# Nanobody swaps against a pyridoxamine 5'-phosphate oxidase-related protein

Target, a pyridoxamine 5'-phosphate oxidase-related FMN-binding protein from Actinomycetes: MSALPKELRDLIESGPIAHLSTTNANGSPQVSAIWIGLDGDDVVSGHLGWRTKLRNIERDPRVVLSFDAPRRPGVFLAEHAVLRCHATLEHTGRAWDLLDRLAKVYLGPEQTFPAPRAEGWIARYRVDRVGGVGPWTA

Starting nanobody (VHH): QVQLVESGGGLVQAGGSLRLSCAASGFTSRIQLMAWFRRAPGKEREFVAAILVVLEITFYTDSVKGRFTISRDHAKNTVSLQMNSLRPEDTAVYYCATLLLRSGYYYWGQGTRVTVSA

Here is the predicted structure of the unmutated complex.
């Protein structure tokens, strides 16, 4: 898939708390909350520590991202996105720069990422299927 | 609005320990960062420690590294500051502070006084 619907792109850039579902070595699910952004048509997240979610992605790149849209007056169903993705990882100092960009979205435009610069990982999520409830599913 | 209530301040001798707590209520699902600041007599408020809630990253000002530990309760409504090896220069009013999702500014507690005697 080369293009995301405009409404989905707007939602991703609005700073929703995303839940990343990965698969543990024993096949059980693992879910964690992350910040997300866009790089072209890929969803991206930054990480400064090598944690279970990254080990899981390295083993099995099939992941799901889910995140809510703000409730709208008069809209009965709670809108949200569910993205089935293929994830790849890059070890890079640019992970901090991504986190700093996202800090301006999630914490506020005058904020900087509060941790010191360090190398980390960028997770890149190629979106294979878009689901959920909202204009991005039409 | 989010409300923050600090507790655990008091008088302690140098070398001693105190544990501060901050209970958050209202809009707690929107909390993105919880932090401790302090204001010593005659000085401006300064950063001490923080935790990013979603990413679970902690960080500290240099003067407290290795002595202070910030932690969050599993219920995600309370943050604590364990202060060990206290020094007289740690004497201050300690404030809990939070940034809510997209708020752009800190919400502050009322502060709790810590006095470290020589």
């Amino acid at each position: 898939m080369s293009a995301l619907p405009k409404e989905l792109r707007d939602l991703i850039e609005s700073g929703p708390i995303a839940h990343l579902s990965t698969t543990n070595a024993n096949g059980s699910p693992q879910v964690s909350a992350i910040w997300i952004g866009l790089d072209g048509d890929d969803v991206v997240s930054g990480h400064l520590g090598w944690r279970t979610k990254l080990r899981n992605i390295e083993r099995d790149p099939r992941v799901v991202l889910s995140f809510d849209a703000p409730r709208r007056p008069g809209v009965f169903l709670a809108e949200h996105a569910v993205l089935r993705c293929h994830a790849t990882l890059e070890h890079t100092g640019r992970a901090w720069d991504l986190l700093d960009r996202l800090a301006k979205v999630y914490l506020g435009p005058e904020q900087t990422f509060p941790a010191p610069r360090a190398e980390g990982w960028i997770a890149r999520y190629r979106v294979d299927r878009v689901g959920g409830v909202g204009p991005w599913t039409a | 609005q989010v409300q923050l209530v600090e507790s655990g301040g008091g008088l302690v001798q140098a070398g001693g320990s105190l544990r501060l707590s901050c209970a958050a209520s209202g809009f707690t699902s929107r909390i993105q960062l919880m932090a401790w600041f302090r204001r010593a007599p005659g000085k401006e408020r300064e950063f001490v420690a923080a935790i990013l809630v979603v990413l679970e990253i902690t960080f500290y000002t240099d003067s407290v590294k290795g002595r202070f530990t910030i932690s969050r309760d599993h219920a995600k409504n309370t943050v604590s500051l364990q202060m060990n090896s206290l020094r007289p220069e740690d004497t201050a009013v300690y404030y809990c502070a939070t940034l809510l999702l997209r708020s752009g500014y800190y919400y502050w507690g009322q502060g709790t006084r810590v006095t470290v005697s020589a």

The target site comprised strand residues A33 and I34, helix residues Y106 and L107, and loop residues I17, W35, R51, G108, Q111 and F113 through P116. Both chains were numbered sequentially, without an antibody numbering scheme. All structures and binding effects were computed and would need confirming by experiment.

## CDR2 and the middle of CDR3

Round 1 applied R102L and S103I to the starting nanobody, and the pair was predicted to come out behind it. Both swaps made polar CDR3 positions hydrophobic. Neither design could be placed reliably on the target, so contacts offered no explanation, and the swaps were dropped.

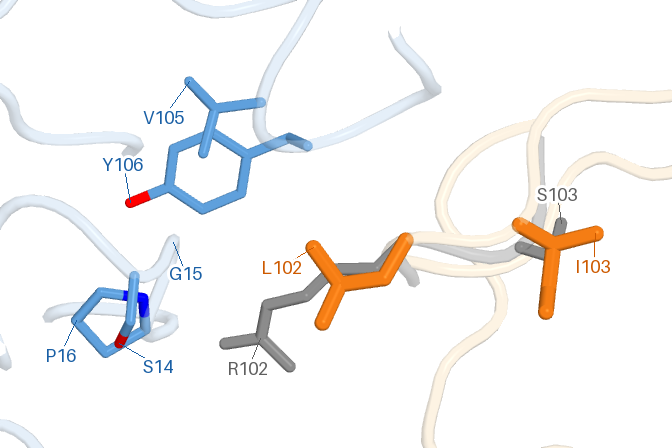
R102L and S103I near target S14, G15 and Y106, with old side chains in gray, new ones in orange and target residues in blue. Only one of the repeated predictions is pictured each time, with dashes for its possible hydrogen bonds; the description keeps to bonds found in a majority of the models.

Round 2 combined L55M with R102V, and the computed result was a loss in affinity. CDR2 received a more flexible side chain and CDR3 gave up a positive charge. The binding mode remained unresolved, and the starting design stayed.

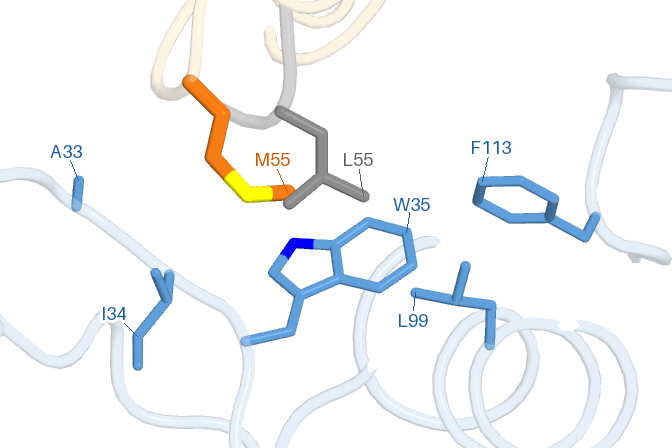
L55M with target A33, I34, W35 and F113.

With T58S in place in round 3, the binder was predicted to far outperform the starting design. Removing one methyl group from CDR2 yielded a defined pose, although S58 made no consistent contact with the target. The effect may have been indirect, with unbranched serine letting neighbouring residues settle against the site. T58S was carried forward.

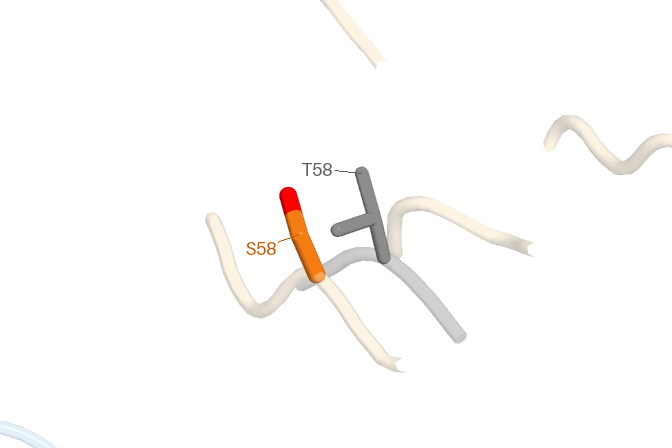
T58S in CDR2, with no target residue near enough to be shown.

## CDR3 and the surface around target L107

In round 4, the modelled outcome for G104Y was a loss against the best design so far. The backbone of binder G104 had hydrogen-bonded to the backbone of target L107 and to target Q111, whereas the variant had no dependable pose. Glycine permits close approach and unusual backbone angles, either of which tyrosine may have prevented.

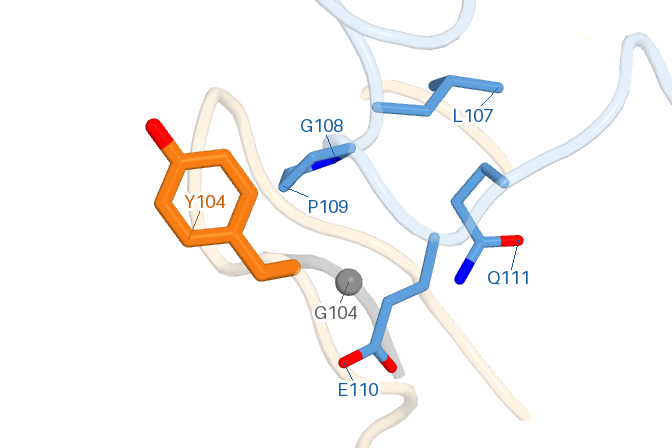
G104Y beside target L107, G108 and Q111.

Round 5 introduced L99R and Y105R, which were expected to finish far behind the T58S design. Binder L99 had rested against target L107 and Q111, while binder Y105 only grazed Q111. With both arginines, the pose became uncertain. Placing charge beside a leucine was a plausible cost, but neither swap was tested alone.

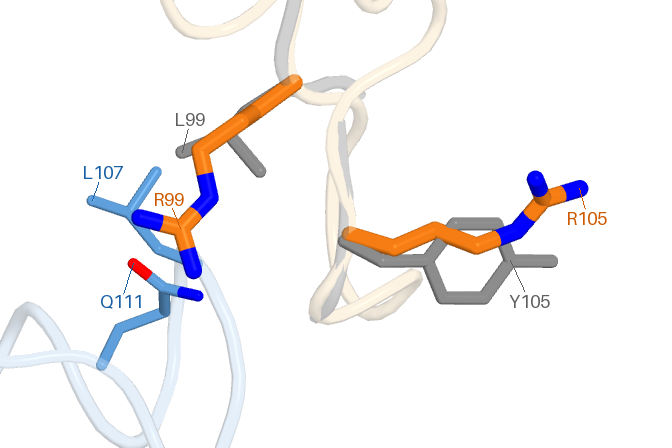
L99R and Y105R laid onto the earlier design's pose, with target L107 and Q111.

Round 6 tested R102L alone, and the prediction was a large loss in affinity. The binder's arginine had donated hydrogen bonds to the backbone of target S14 and G15, while its own backbone paired with that of target Y106. A leucine side chain cannot donate such bonds, which may explain why the variant had no clear placement.

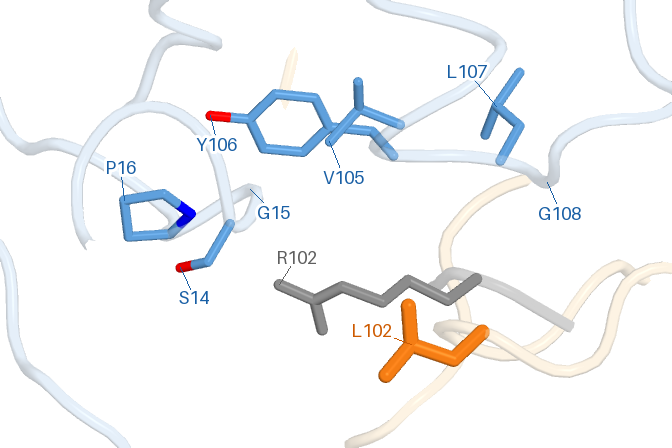
R102L with target S14, G15, P16 and Y106.

## CDR2 and its neighbours around target W35 and R51

With L33A and L55V in round 7, the binder was predicted to underperform the best design so far by a wide margin. Binder L33 in CDR1 had lain against target P114, and binder L55 against target W35 and F113. No reliable pose remained. The shorter side chains probably covered less of these nonpolar rings, though their separate effects were unknown.

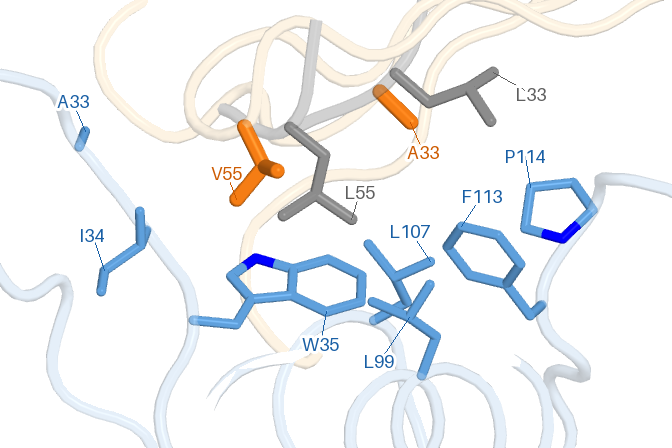
L55V and L33A with target W35, F113 and P114.

In round 8, the computed outcome for E56D with R102L was a large loss. Binder E56 had formed a salt bridge and a backbone hydrogen bond with target R51, and the variant could not be positioned with confidence. Aspartate retains the charge with less reach, but R102L alone had already produced a large loss, so little could be inferred about E56D.

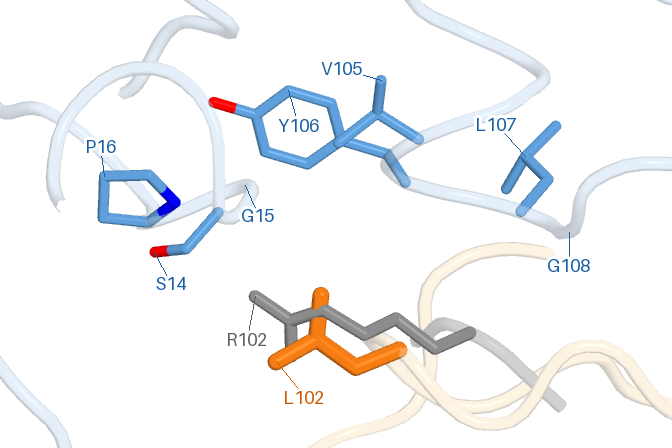
R102L, one of the two swaps, near target S14, G15 and Y106.

Round 9 paired I57F with F59P and was predicted to trail the best design so far. Binder I57 had contacted target L48, and binder F59 had covered target P114, A115 and P116. The new pose was unresolved. Proline removed an aromatic face and restricted the backbone, while phenylalanine added bulk at position 57, and either could have contributed.

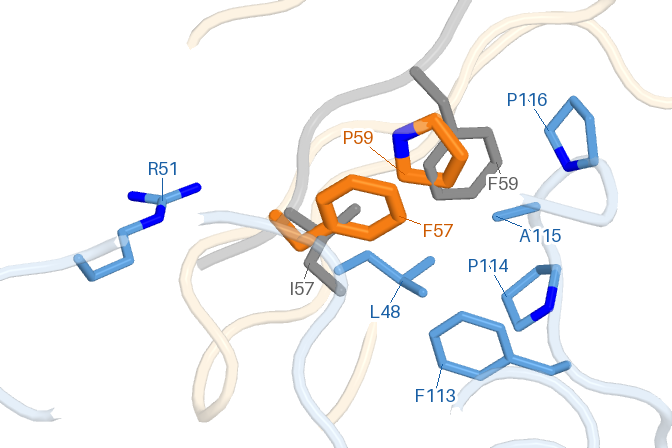
I57F and F59P with target L48, P114, A115 and P116.

For Q32G with L55M in round 10, the calculation pointed to a loss in affinity. Binder Q32 had leaned on target L107, and binder L55 on target W35 and F113. The variant lacked a well-defined pose. Removing the CDR1 side chain or making the CDR2 one more flexible might have loosened this packing.

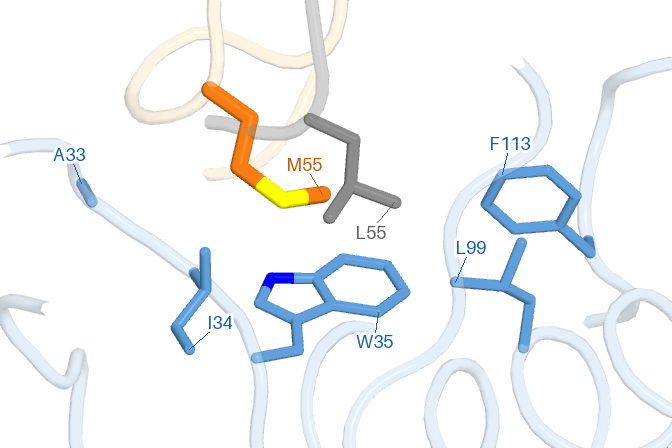
L55M beside target I34, W35 and F113.

With V54Y in round 11, the modelled binder underperformed the T58S design, still the best so far. Valine had fitted against target A33, I34 and W35, whereas tyrosine met target I17 instead. Binder L55 exchanged target F113 for I34, binder L33 gained target L107, and binder R102 lost its hydrogen bond to target G15. The ring was probably too large for the space valine occupied.

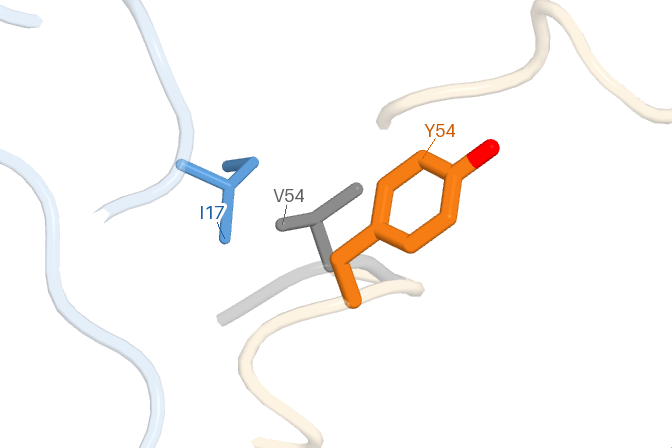
V54Y beside target I17, with the old binder laid onto the new pose.

In round 12, the predicted outcome for E56W with L99I was a gain. Binder W56 kept the backbone hydrogen bond to target R51 but gave up the salt bridge, which therefore appeared dispensable in this combination. Binder I99 met target L107 and Q111, as leucine had. These contacts did not explain the gain or assign it to either swap. Both were carried forward.

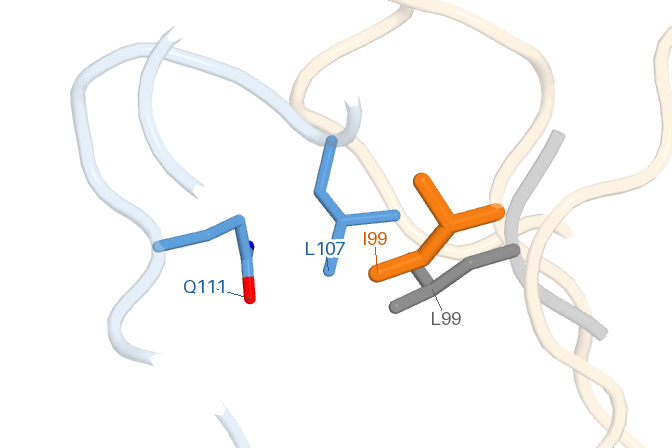
L99I against target L107 and Q111.

## Target helix residues and the F113–P116 loop

Round 13 introduced L101M and G104P, which were expected to land far behind the round 12 design. Binder L101 had pressed against target Y106, but methionine found no lasting partner. Binder P104 only brushed target E110 and Q111, without glycine's hydrogen bonds. Proline's rigidity and missing amide hydrogen were plausible causes, although the swaps were not separated. As the pose shifted, binder Q32 moved its hydrogen bond from target W35 to the target Y106 backbone. Binder L52 left target F113 and P114, and binder F47 reached target P114 and A115.

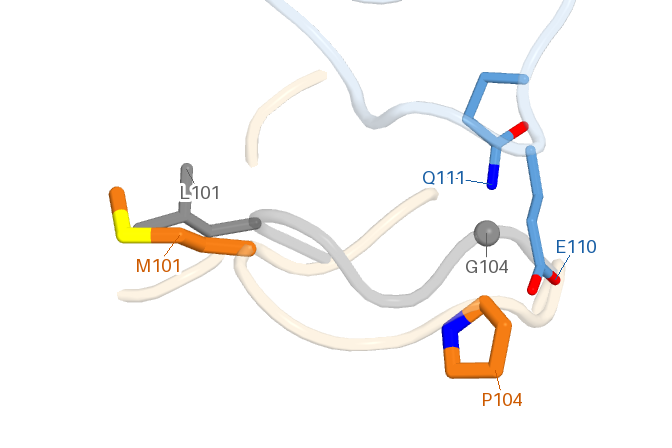
G104P and L101M with target E110 and Q111, the old binder laid onto the new pose.

For Q32M with I57V in round 14, the estimate was a gain in affinity. Binder Q32 had hydrogen-bonded to target W35 and rested on L107, whereas methionine lightly touched target I17, Y106 and L107. Binder position 57 lost its contact with target L48. The pose moved, bringing framework F47 of the binder onto target P114, A115 and P116, while binder L52 left target F113 and P114 and binder V54 left target A33. Repacking may have helped, but F47 had also gained contacts in round 13, so those alone were no explanation. Both swaps were kept.

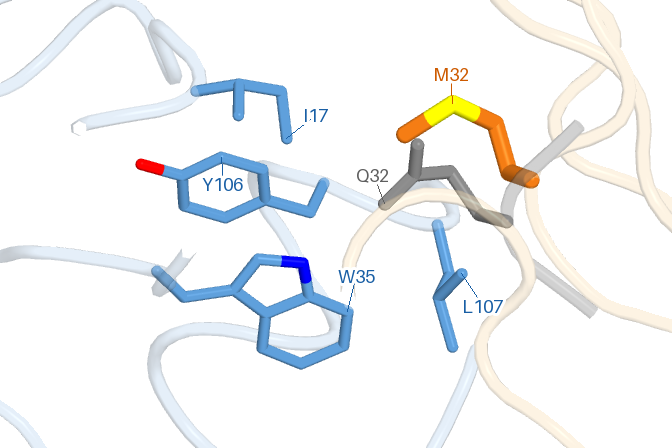
Q32M among target I17, W35, Y106 and L107.

With F59L and Y106M in round 15, the binder was predicted to underperform the round 14 design. Binder L59 retained target F113 and A115 and added P114, and binder L33 gained target L107. Binder Y106 had packed against target Q111, which methionine only skimmed. The added contacts may not have compensated for losing one or both flat aromatic faces, and the swaps were discarded.

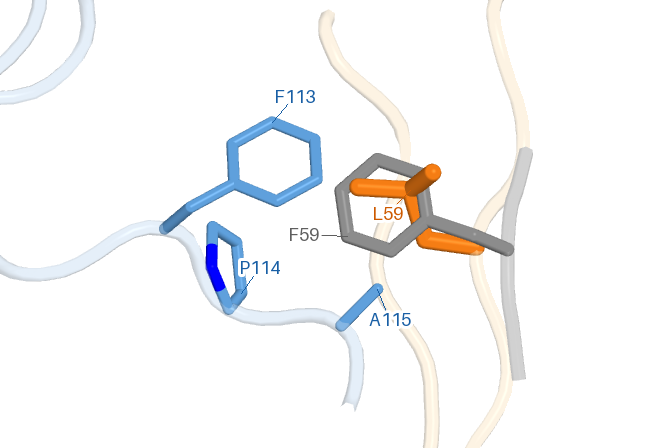
F59L against target F113, P114 and A115.

## The whole interface

The best design overall came from round 14 and carried Q32M, E56W, I57V, T58S and L99I. It had a confidently modelled interface and was predicted to bind far better than the start.

Final nanobody: QVQLVESGGGLVQAGGSLRLSCAASGFTSRIMLMAWFRRAPGKEREFVAAILVVLWVSFYTDSVKGRFTISRDHAKNTVSLQMNSLRPEDTAVYYCATILLRSGYYYWGQGTRVTVSA

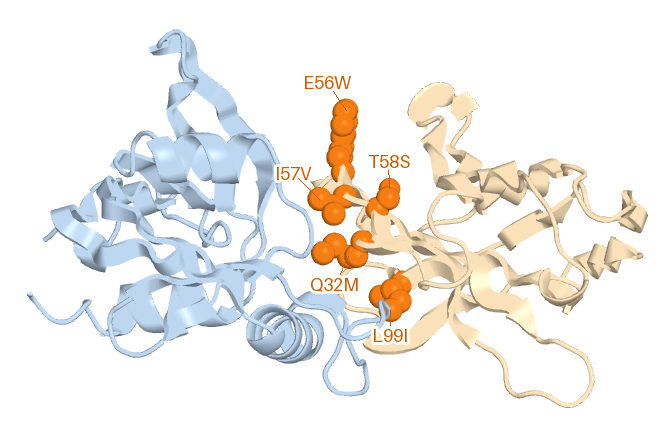
The final complex, with the target in pale blue, the binder in pale orange and side chains that differ from the start as orange spheres.

The predictions favored a largely hydrophobic binding face. Aliphatic L52, V54 and L55 of the binder covered target I17 and A33 through W35, while aromatic F47 and F59 lay along the target's F113–P116 loop. In CDR3, branched I99 met target L107 and Q111, aromatic binder Y106 also met Q111, and G104 supplied a backbone hydrogen bond to it. Serine was favored at binder position 58 despite lacking steady contact. Arginine was favored over leucine at 102, although its earlier hydrogen bonds were not among the final contacts.

The predictions argued most directly against tyrosine at binder positions 54 and 104 and leucine at 102. Less certainly, because the swaps came in pairs, they disfavored proline at 59 or 104, arginine at 99 and 105, shorter side chains at 33 and 55, and removal of the aromatic rings at 59 and 106.